Designing a nanobody against a DUF87 domain-containing protein

The target is a DUF87 domain-containing protein from Thermoprotei.

Target sequence: MLKSFKILIIGDVRRGKTTLTSKLVDVLAQLCGEDRITVLDFAPDYGGVGSRVSIRSKVRILRPEGLKAPRLMARNCSELWDYVRVNRSLTEEALRKYMSDPTPVLVINDLSIHLHTGDLSLLLKVMELPVLFIANSYYGDTLRDDCGLSDIERKTVEELMSRVDYIWRL

Starting nanobody, numbered sequentially along the chain: QVQLVESGGGLVRPGGSLRLSCAASGSIESLVLMGWYRQAPGKQRELVARIFRSGLTHYADSVKGRFTISRDNAKNAVYLQMNSLKPEDTAVYYCNALDLDPDDGDYWGQGTQVTVSS

Co-folded model of the target and the binder:
């Protein structure tokens, strides 16, 4: 039985997490085949600006529509948590779609969007399906808020760090 | 390219107030996060307050309830209202801004001195 190897790429804003992730997908596509890779792209498309992957290879990409950037879009904590709940519904849908048709390689861009609820249970199940799991996540101090989101995010990313094989700190 | 210029620093007695201004050379609409940091002699630079483009705010614990950050997109400016000032607030205050583009700038002003002393 092949065991899943799990890599978590972390860093603050503007440390190159998405660029690195995009390059890794293109390399892996050449090494093992485009049809063996799924990318879940959770980056919100806010105001035409975002950290979406830029991949040249023709891999399966699942990019939910309607993802929000909670700290960037919310006017208050109530709106922030509404956006977190909307995002969770969308990311769970994408994760379950992957579960229904898994590939040997799973790559997730902007995993922190899923992590804002603090609940890892679905992600931990999904992480065991591929032989190679790679995800990037925000981990830093730049996007701190007073609604409690940054605290949950940091705690949840730190718990996830104990569940992966390699932490790539940028 | 956005340039940030701070003003409003000065000497004030304990319990007094100051209002810092940070004027931008261009539109601040693309700046997702603006804020104020401070650095006292011999200490590391520390976050004071941040404001997201949406208006959501964050404050360091040491200033909560005393300082208020605000943002005026029409004037391309960010403000820090500092009330109930203490000697521990003595520092150079820096305006900072972050663009939404992940490959674009992290902008800093030159700083403005705030001195709280009898």
């Amino acid at each position: 039985m092949l065991k899943s190897f799990k890599i978590l790429i972390i860093g603050d804003v503007r440390r190159g997490k998405t660029t690195l992730t995009s390059k890794l997908v293109d390399v892996l596509a050449q090494l093992c085949g485009e049809d063996r890779i799924t990318v879940l792209d959770f980056a919100p498309d806010y105001g035409g600006v975002g950290s979406r992957v830029s991949i040249r290879s023709k891999v399966r990409i699942l990019r939910p529509e309607g993802l929000k950037a909670p700290r960037l879009m919310a006017r208050n904590c109530s709106e922030l948590w509404d956006y977190v709940r909307v995002n969770r519904s969308l990311t769970e849908e994408a994760l379950r779609k992957y579960m229904s048709d898994p590939t040997p390689v799973l790559v997730i861009n902007d995993l922190s969007i899923h992590l804002h609820t603090g609940d890892l249970s679905l992600l931990l199940k999904v992480m065991e399906l591929p032989v190679l799991f790679i995800a990037n996540s925000y981990y830093g101090d730049t996007l701190r808020d007073d609604c409690g989101l940054s605290d949950i995010e940091r705690k949840t990313v730190e718990e996830l760090m104990s569940r992966v094989d390699y932490i790539w700190r940028l | 390219q956005v340039q940030l210029v701070e003003s409003g620093g000065g000497l004030v007695r304990p319990g007094g107030s100051l209002r810092l201004s940070c004027a931008a050379s261009g539109s601040i609409e693309s700046l997702v996060l603006m804020g104020w940091y401070r650095q006292a002699p011999g200490k590391q630079r520390e976050l004071v307050a941040r404001i997201f483009r949406s208006g959501l705010t964050h404050y360091a614990d040491s200033v909560k309830g005393r300082f208020t950050i605000s943002r005026d997109n029409a004037k391309n400016a960010v403000y820090l209202q500092m009330n109930s000032l203490k000697p521990e607030d003595t520092a150079v205050y820096y305006c900072n801004a972050l663009d939404l583009d992940p490959d674009d700038g992290d902008y800093w002003g030159q700083g403005t001195q705030v001195t709280v002393s009898s």

All structures here are computed, and the effects on binding are estimates that no experiment has tested.

1. What happens when the starting design receives S54F in CDR2 and D104Y in CDR3? The result is a large predicted loss. Binder S54 originally rests against target M73 and A74 and hydrogen-bonds to the A74 backbone, while the D104 backbone bonds to target R14. The candidate cannot be placed reliably. An aromatic ring may be too bulky at 54, though either mutation could be responsible.

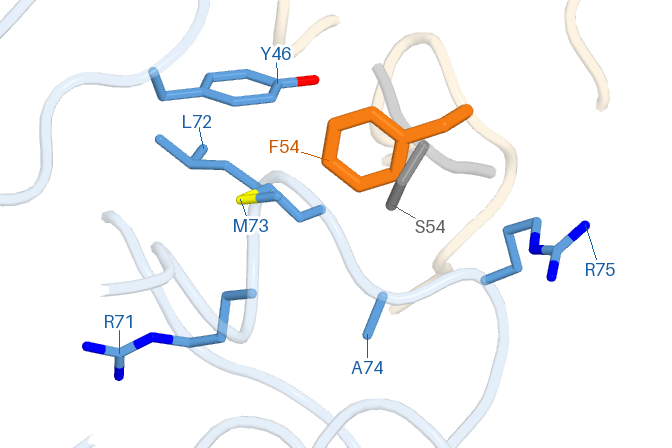
S54F overlaid on the earlier pose near target L72, M73 and A74, with the old side chain gray, the new one orange and target residues blue. Each close-up shows one of several predicted models, with close polar atoms joined by dashes; only those that persist from model to model count as bonds in the text.

2. How do L56P and T57R in CDR2 fare with L100R and D101N in CDR3? They are predicted to impair binding severely, leaving no dependable pose. In the incumbent, L56 lies against target N76 and C147, and L100 against target Y46 and V49. Proline may distort CDR2, and arginine may suit a nonpolar contact poorly, but the causes cannot be separated.

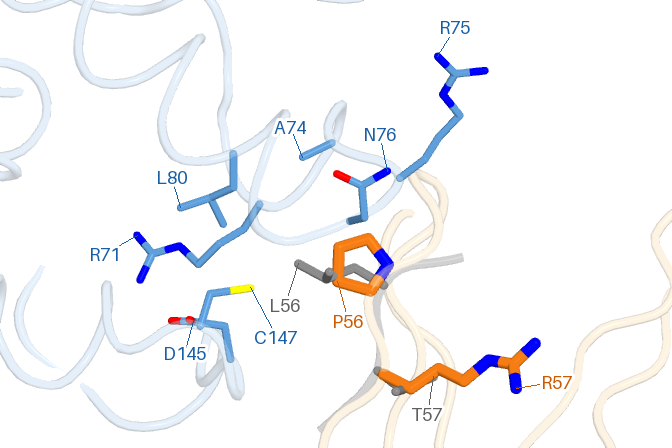
L56P and T57R overlaid on the earlier pose near target N76, L80 and C147.

3. What comes of V32R in CDR1 together with L56I? Predicted binding is about the same, so the starting design stays. I56 adds target A74 and L80 to leucine's contacts, and the binder's T57 forms a backbone hydrogen bond with target D146. R32 keeps target L72 and reaches Y46, but binder R53 loses its hold on Y46. These changes may cancel.

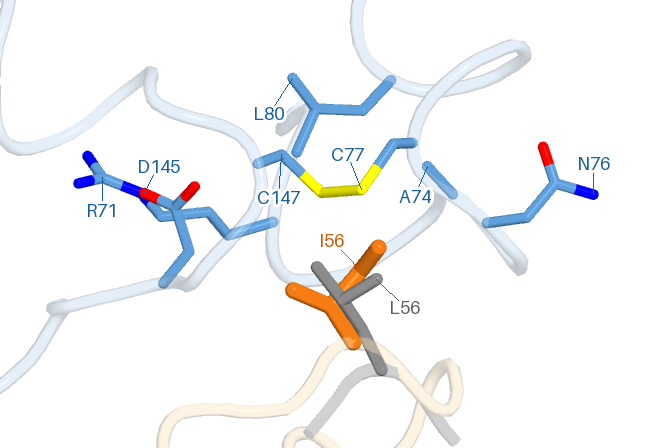
L56I beside target A74, N76, L80 and C147.

4. What is the effect of S54P with D103S in CDR3? There is no appreciable predicted change. P54 gives up the hydrogen bond to target A74 but fits along L72 through R75, and S103 drops a marginal contact with target R14. Serine's hydroxyl therefore seems dispensable at 54. Neither mutation is kept.

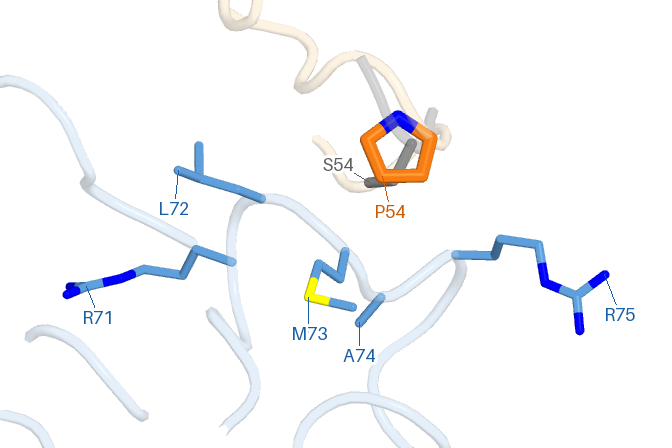
S54P beside target L72, M73, A74 and R75.

5. How does the complex respond to R50I and L56F in CDR2, plus L98F and D101S? The set is predicted to destabilize it greatly, and the binder's position becomes uncertain. The incumbent's R50 hydrogen-bonds to the backbone of target D141 and T142, which an isoleucine side chain cannot do. The larger rings at 56 and 98 might also crowd the interface.

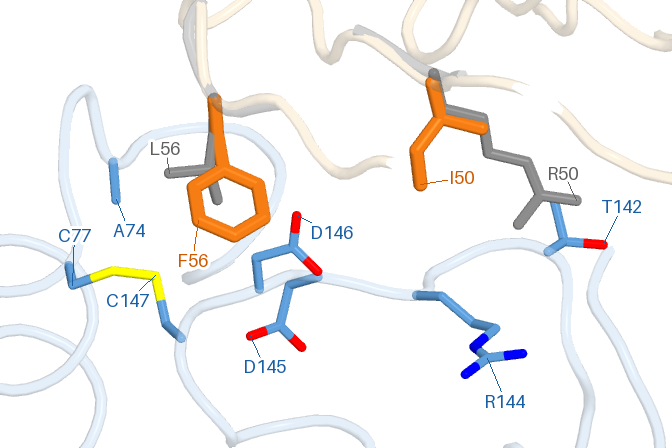
L56F and R50I overlaid on the earlier pose near target T142, D146 and C147.

6. What do L98I and D101E do in CDR3? Predicted binding holds level, and the incumbent remains. I98 only grazes the target, where leucine sat against V13 and R14, and E101 loses the backbone hydrogen bond to target R14. Binder L100 picks up target V13, perhaps compensating.

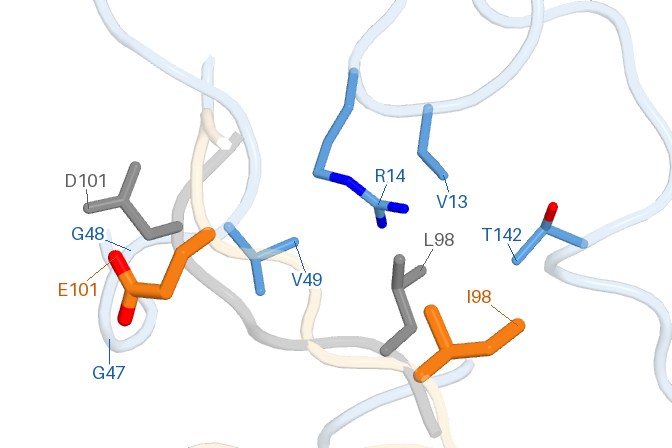
L98I and D101E near target V13, R14, G47 and G48.

7. Where do R50S and Y59Q, both in CDR2, leave the design? They bring a large predicted loss, with no trustworthy pose. Y59 bonds to target D146 through its backbone, which glutamine could also do, whereas serine is probably too short to replace R50's bonds to target D141 and T142. That casts suspicion on R50S without isolating it.

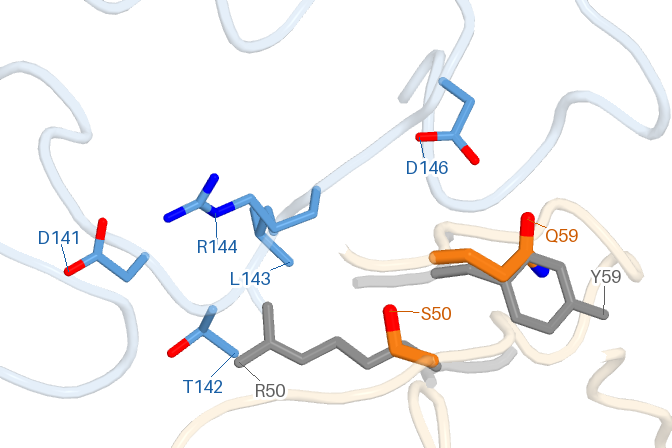
R50S and Y59Q near target D141, T142 and D146.

8. What follows from S54G and H58Y in CDR2? The pair is predicted to improve binding and becomes the incumbent. G54 trades serine's contacts with target M73 and A74 for a backbone-to-backbone hydrogen bond with L72, plausibly because glycine lets the loop approach closely. Y58 covers target R144, D145 and D146 as histidine did, without the hydrogen bond to D146. Their separate contributions are unknown.

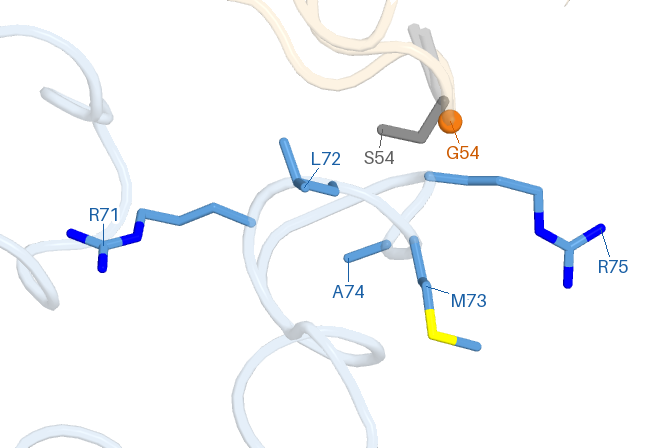
S54G beside target L72, M73 and A74.

9. How do Y58K and the CDR3 mutation D99N compare with the incumbent? They come out about even in predicted binding and are not adopted. K58 forms a salt bridge with target D146 but also sits near the positive R144, so attraction and repulsion may balance. N99 loses a backbone bond to target R14, while binder D106 gains a salt bridge to it.

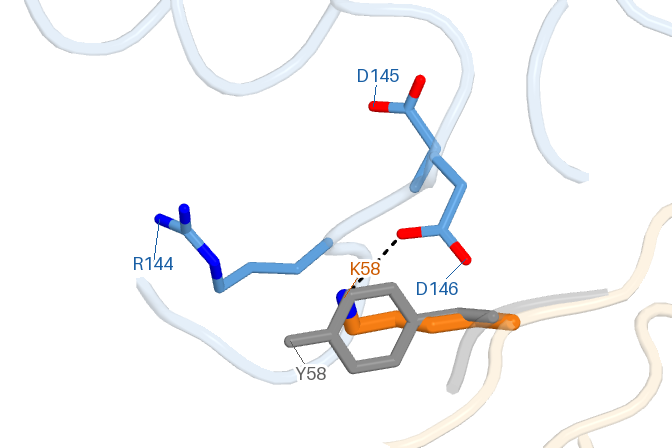
Y58K beside target R144, D145 and D146.

10. What results from L56D with L98H, D101G and G105Q in CDR3? A large predicted loss follows, and no binding mode is well supported. Aspartate would put a charge where leucine nestles against target N76 and C147, not far from the acidic D145 and D146. The other mutations all alter residues that touch target R14, so they may share the blame.

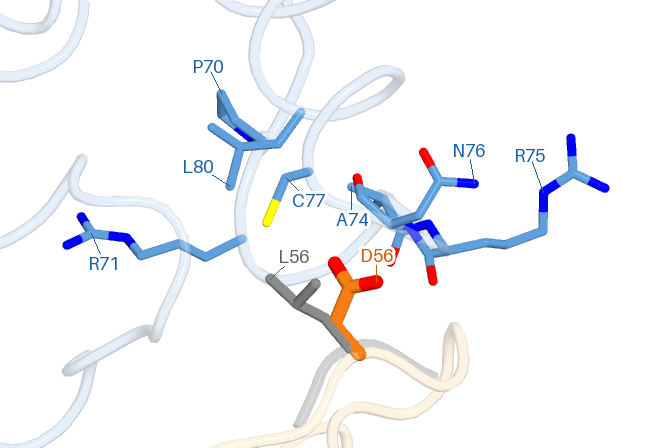
L56D overlaid on the earlier pose near target A74, N76 and L80.

11. How does L56I fare alongside D103P? This candidate is predicted to stabilize the complex and takes over as incumbent. I56 again adds target A74 and L80 to N76 and C147, and binder T57 again bonds to the target D146 backbone. P103 makes no lasting contact, though it may reshape CDR3, where D99, D101 and D104 lose their backbone bonds to target R14. Better packing at 56 is a plausible explanation, but L56I brought no net gain in candidate 3.

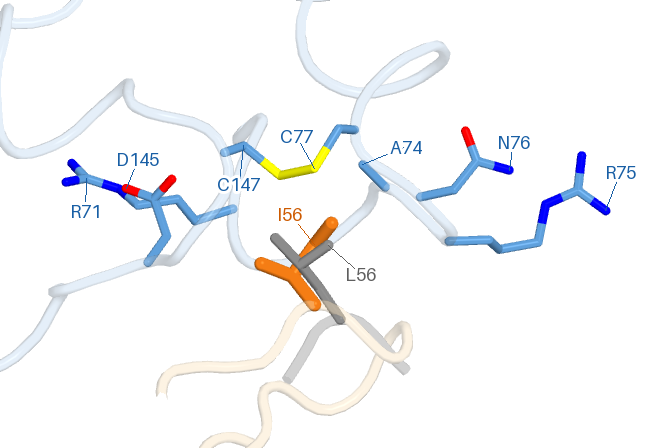
L56I beside target A74, N76 and C147.

12. What about L33I in CDR1, R53S in CDR2, and D101N and P102D in CDR3? Together they give a predicted gain, and all are carried forward. Where R53 only brushed the target, S53 hydrogen-bonds to Y46 and the L72 backbone. N101 bonds to the backbone of target G48 and V49, perhaps because its amide can donate hydrogen bonds and aspartate cannot. The D102 backbone engages target R14, while I33 loosens contact with target T142. The added hydrogen bonds may explain the gain, though no mutation is tested alone.

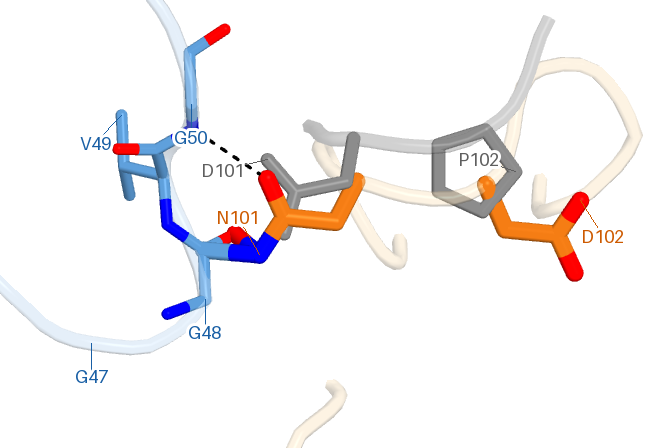
D101N and P102D near target G47, G48 and V49.

13. What happens with R50N and I56K? They are predicted to impair binding badly, and the pose becomes unreliable. Asparagine probably lacks arginine's reach to the backbone of target D141 and T142, and lysine brings charge to the largely nonpolar site formed by target A74, L80 and C147. Either could suffice.

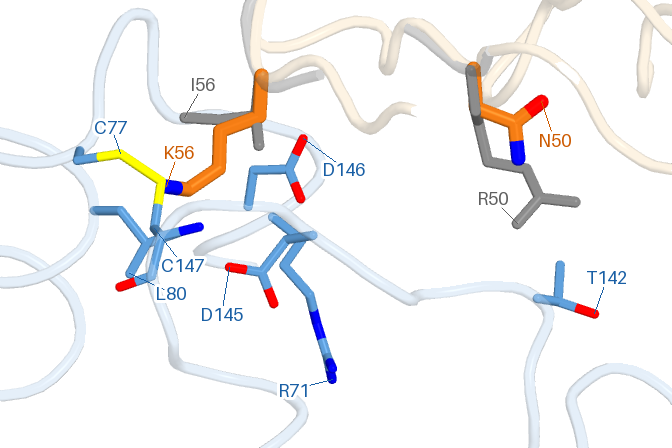
I56K and R50N overlaid on the earlier pose near target L80, T142 and C147.

14. What if G54S and I56L restore the starting residues at those positions? The predicted loss is large. S54 regains its bond to target A74, but the bonds from binder 53 and 54 to the target L72 backbone disappear. L56 loses target A74 and L80 while touching R71, and binder T57 no longer bonds to target D146. Glycine and isoleucine appear to seat this version of CDR2 more closely.

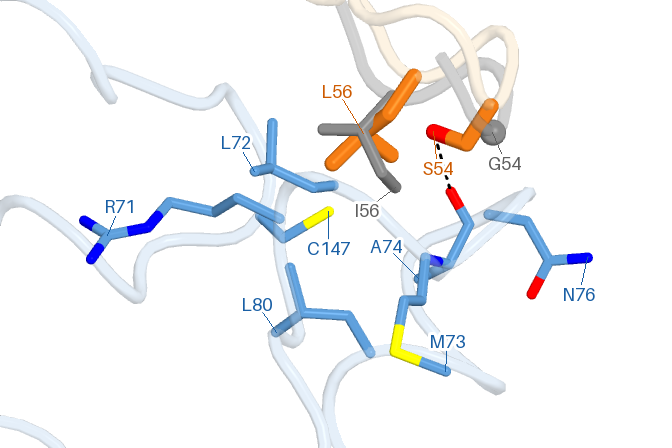
I56L and G54S beside target R71, L72, A74 and C147.

15. How do T57I and Y58Q perform with L100G and N101V? The combination is predicted to destabilize the complex sharply, leaving its geometry in doubt. It removes the ring lying across target R144 through D146, the leucine against target V13 and R14, and the amide that bonds to target G48 and V49. Any of these could matter.

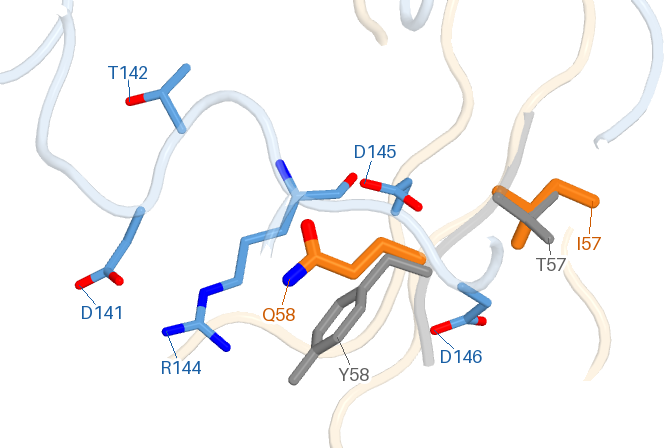
Y58Q and T57I near target R144, D145 and D146.

16. What is the outcome of I56L with N101W? It is a predicted loss, milder than the last. L56 touches more of the target, adding R71 and R75, yet binder T57's bond to target D146 vanishes again and binder F52 leaves target R144. W101 leans on target Y46, V49 and G50 but gives up asparagine's hydrogen bonds. Broader contact apparently does not repay the lost bonds.

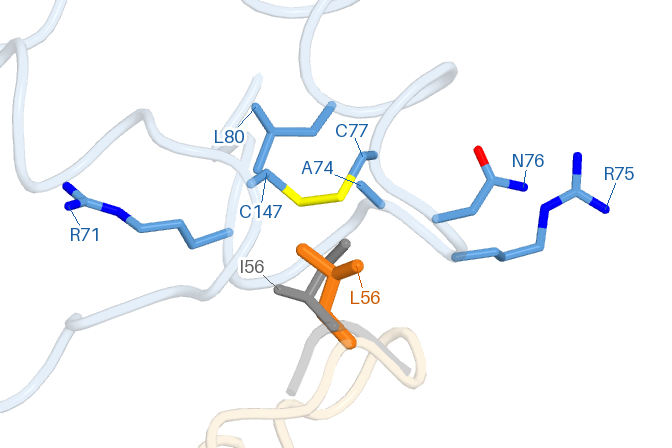
I56L beside target R71, A74, N76, L80 and C147.

17. What do I56Y and L98P produce? They are predicted to weaken binding greatly, with no credible pose. Tyrosine may overfill isoleucine's place between target A74 and C147. L98 has only slight contact with target R14 and T142, so any harm from proline might come through the shape of CDR3.

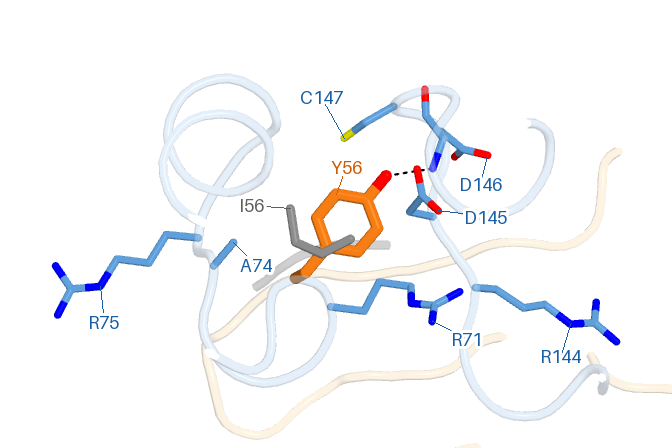
I56Y overlaid on the earlier pose near target R71, A74 and C147.

The best design is candidate 12, which carries L33I, R53S, S54G, L56I, H58Y, D101N, P102D and D103P. Its interface is modeled with confidence, and it is predicted to bind far better than the start.

Final sequence: QVQLVESGGGLVRPGGSLRLSCAASGSIESLVIMGWYRQAPGKQRELVARIFSGGITYYADSVKGRFTISRDNAKNAVYLQMNSLKPEDTAVYYCNALDLNDPDGDYWGQGTQVTVSS

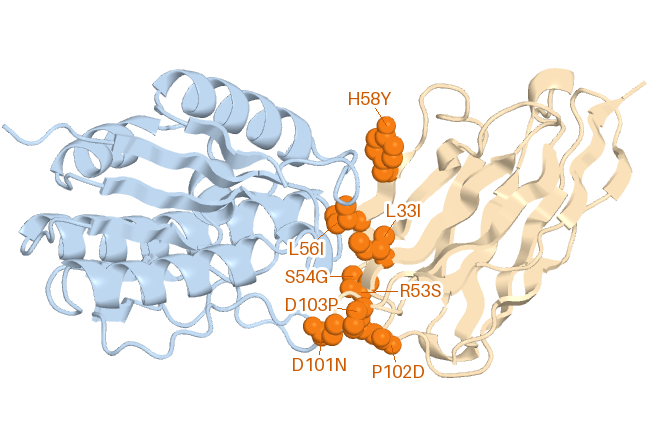
The final complex, with the target pale blue, the binder pale orange and side chains that differ from the start shown as orange spheres.

The predictions favor a binder whose interface rests mainly on a closely seated CDR2. It has arginine at 50 to reach the backbone of target D141 and T142, and the untouched F52 against target R71, L72, L143 and R144. Small residues at 53 and 54, serine and glycine, bond to the target L72 backbone. Isoleucine at 56 fits among target A74, N76, L80 and C147, and tyrosine at 58 covers target R144 through D146, although lysine seems tolerated. Target D146 also accepts a salt bridge from framework K64 and bonds with the binder's backbone at 57 and 59. In CDR3, the models favor leucine at 100 against target V13 and R14, asparagine at 101 for the backbone of target G48 and V49, and backbone bonds to R14.

The predictions argue against replacing R50 or L100, adding an aromatic ring at 54, or putting a charged, aromatic or proline residue at 56. Each of these warnings comes from mutations made in combination, so none is established on its own.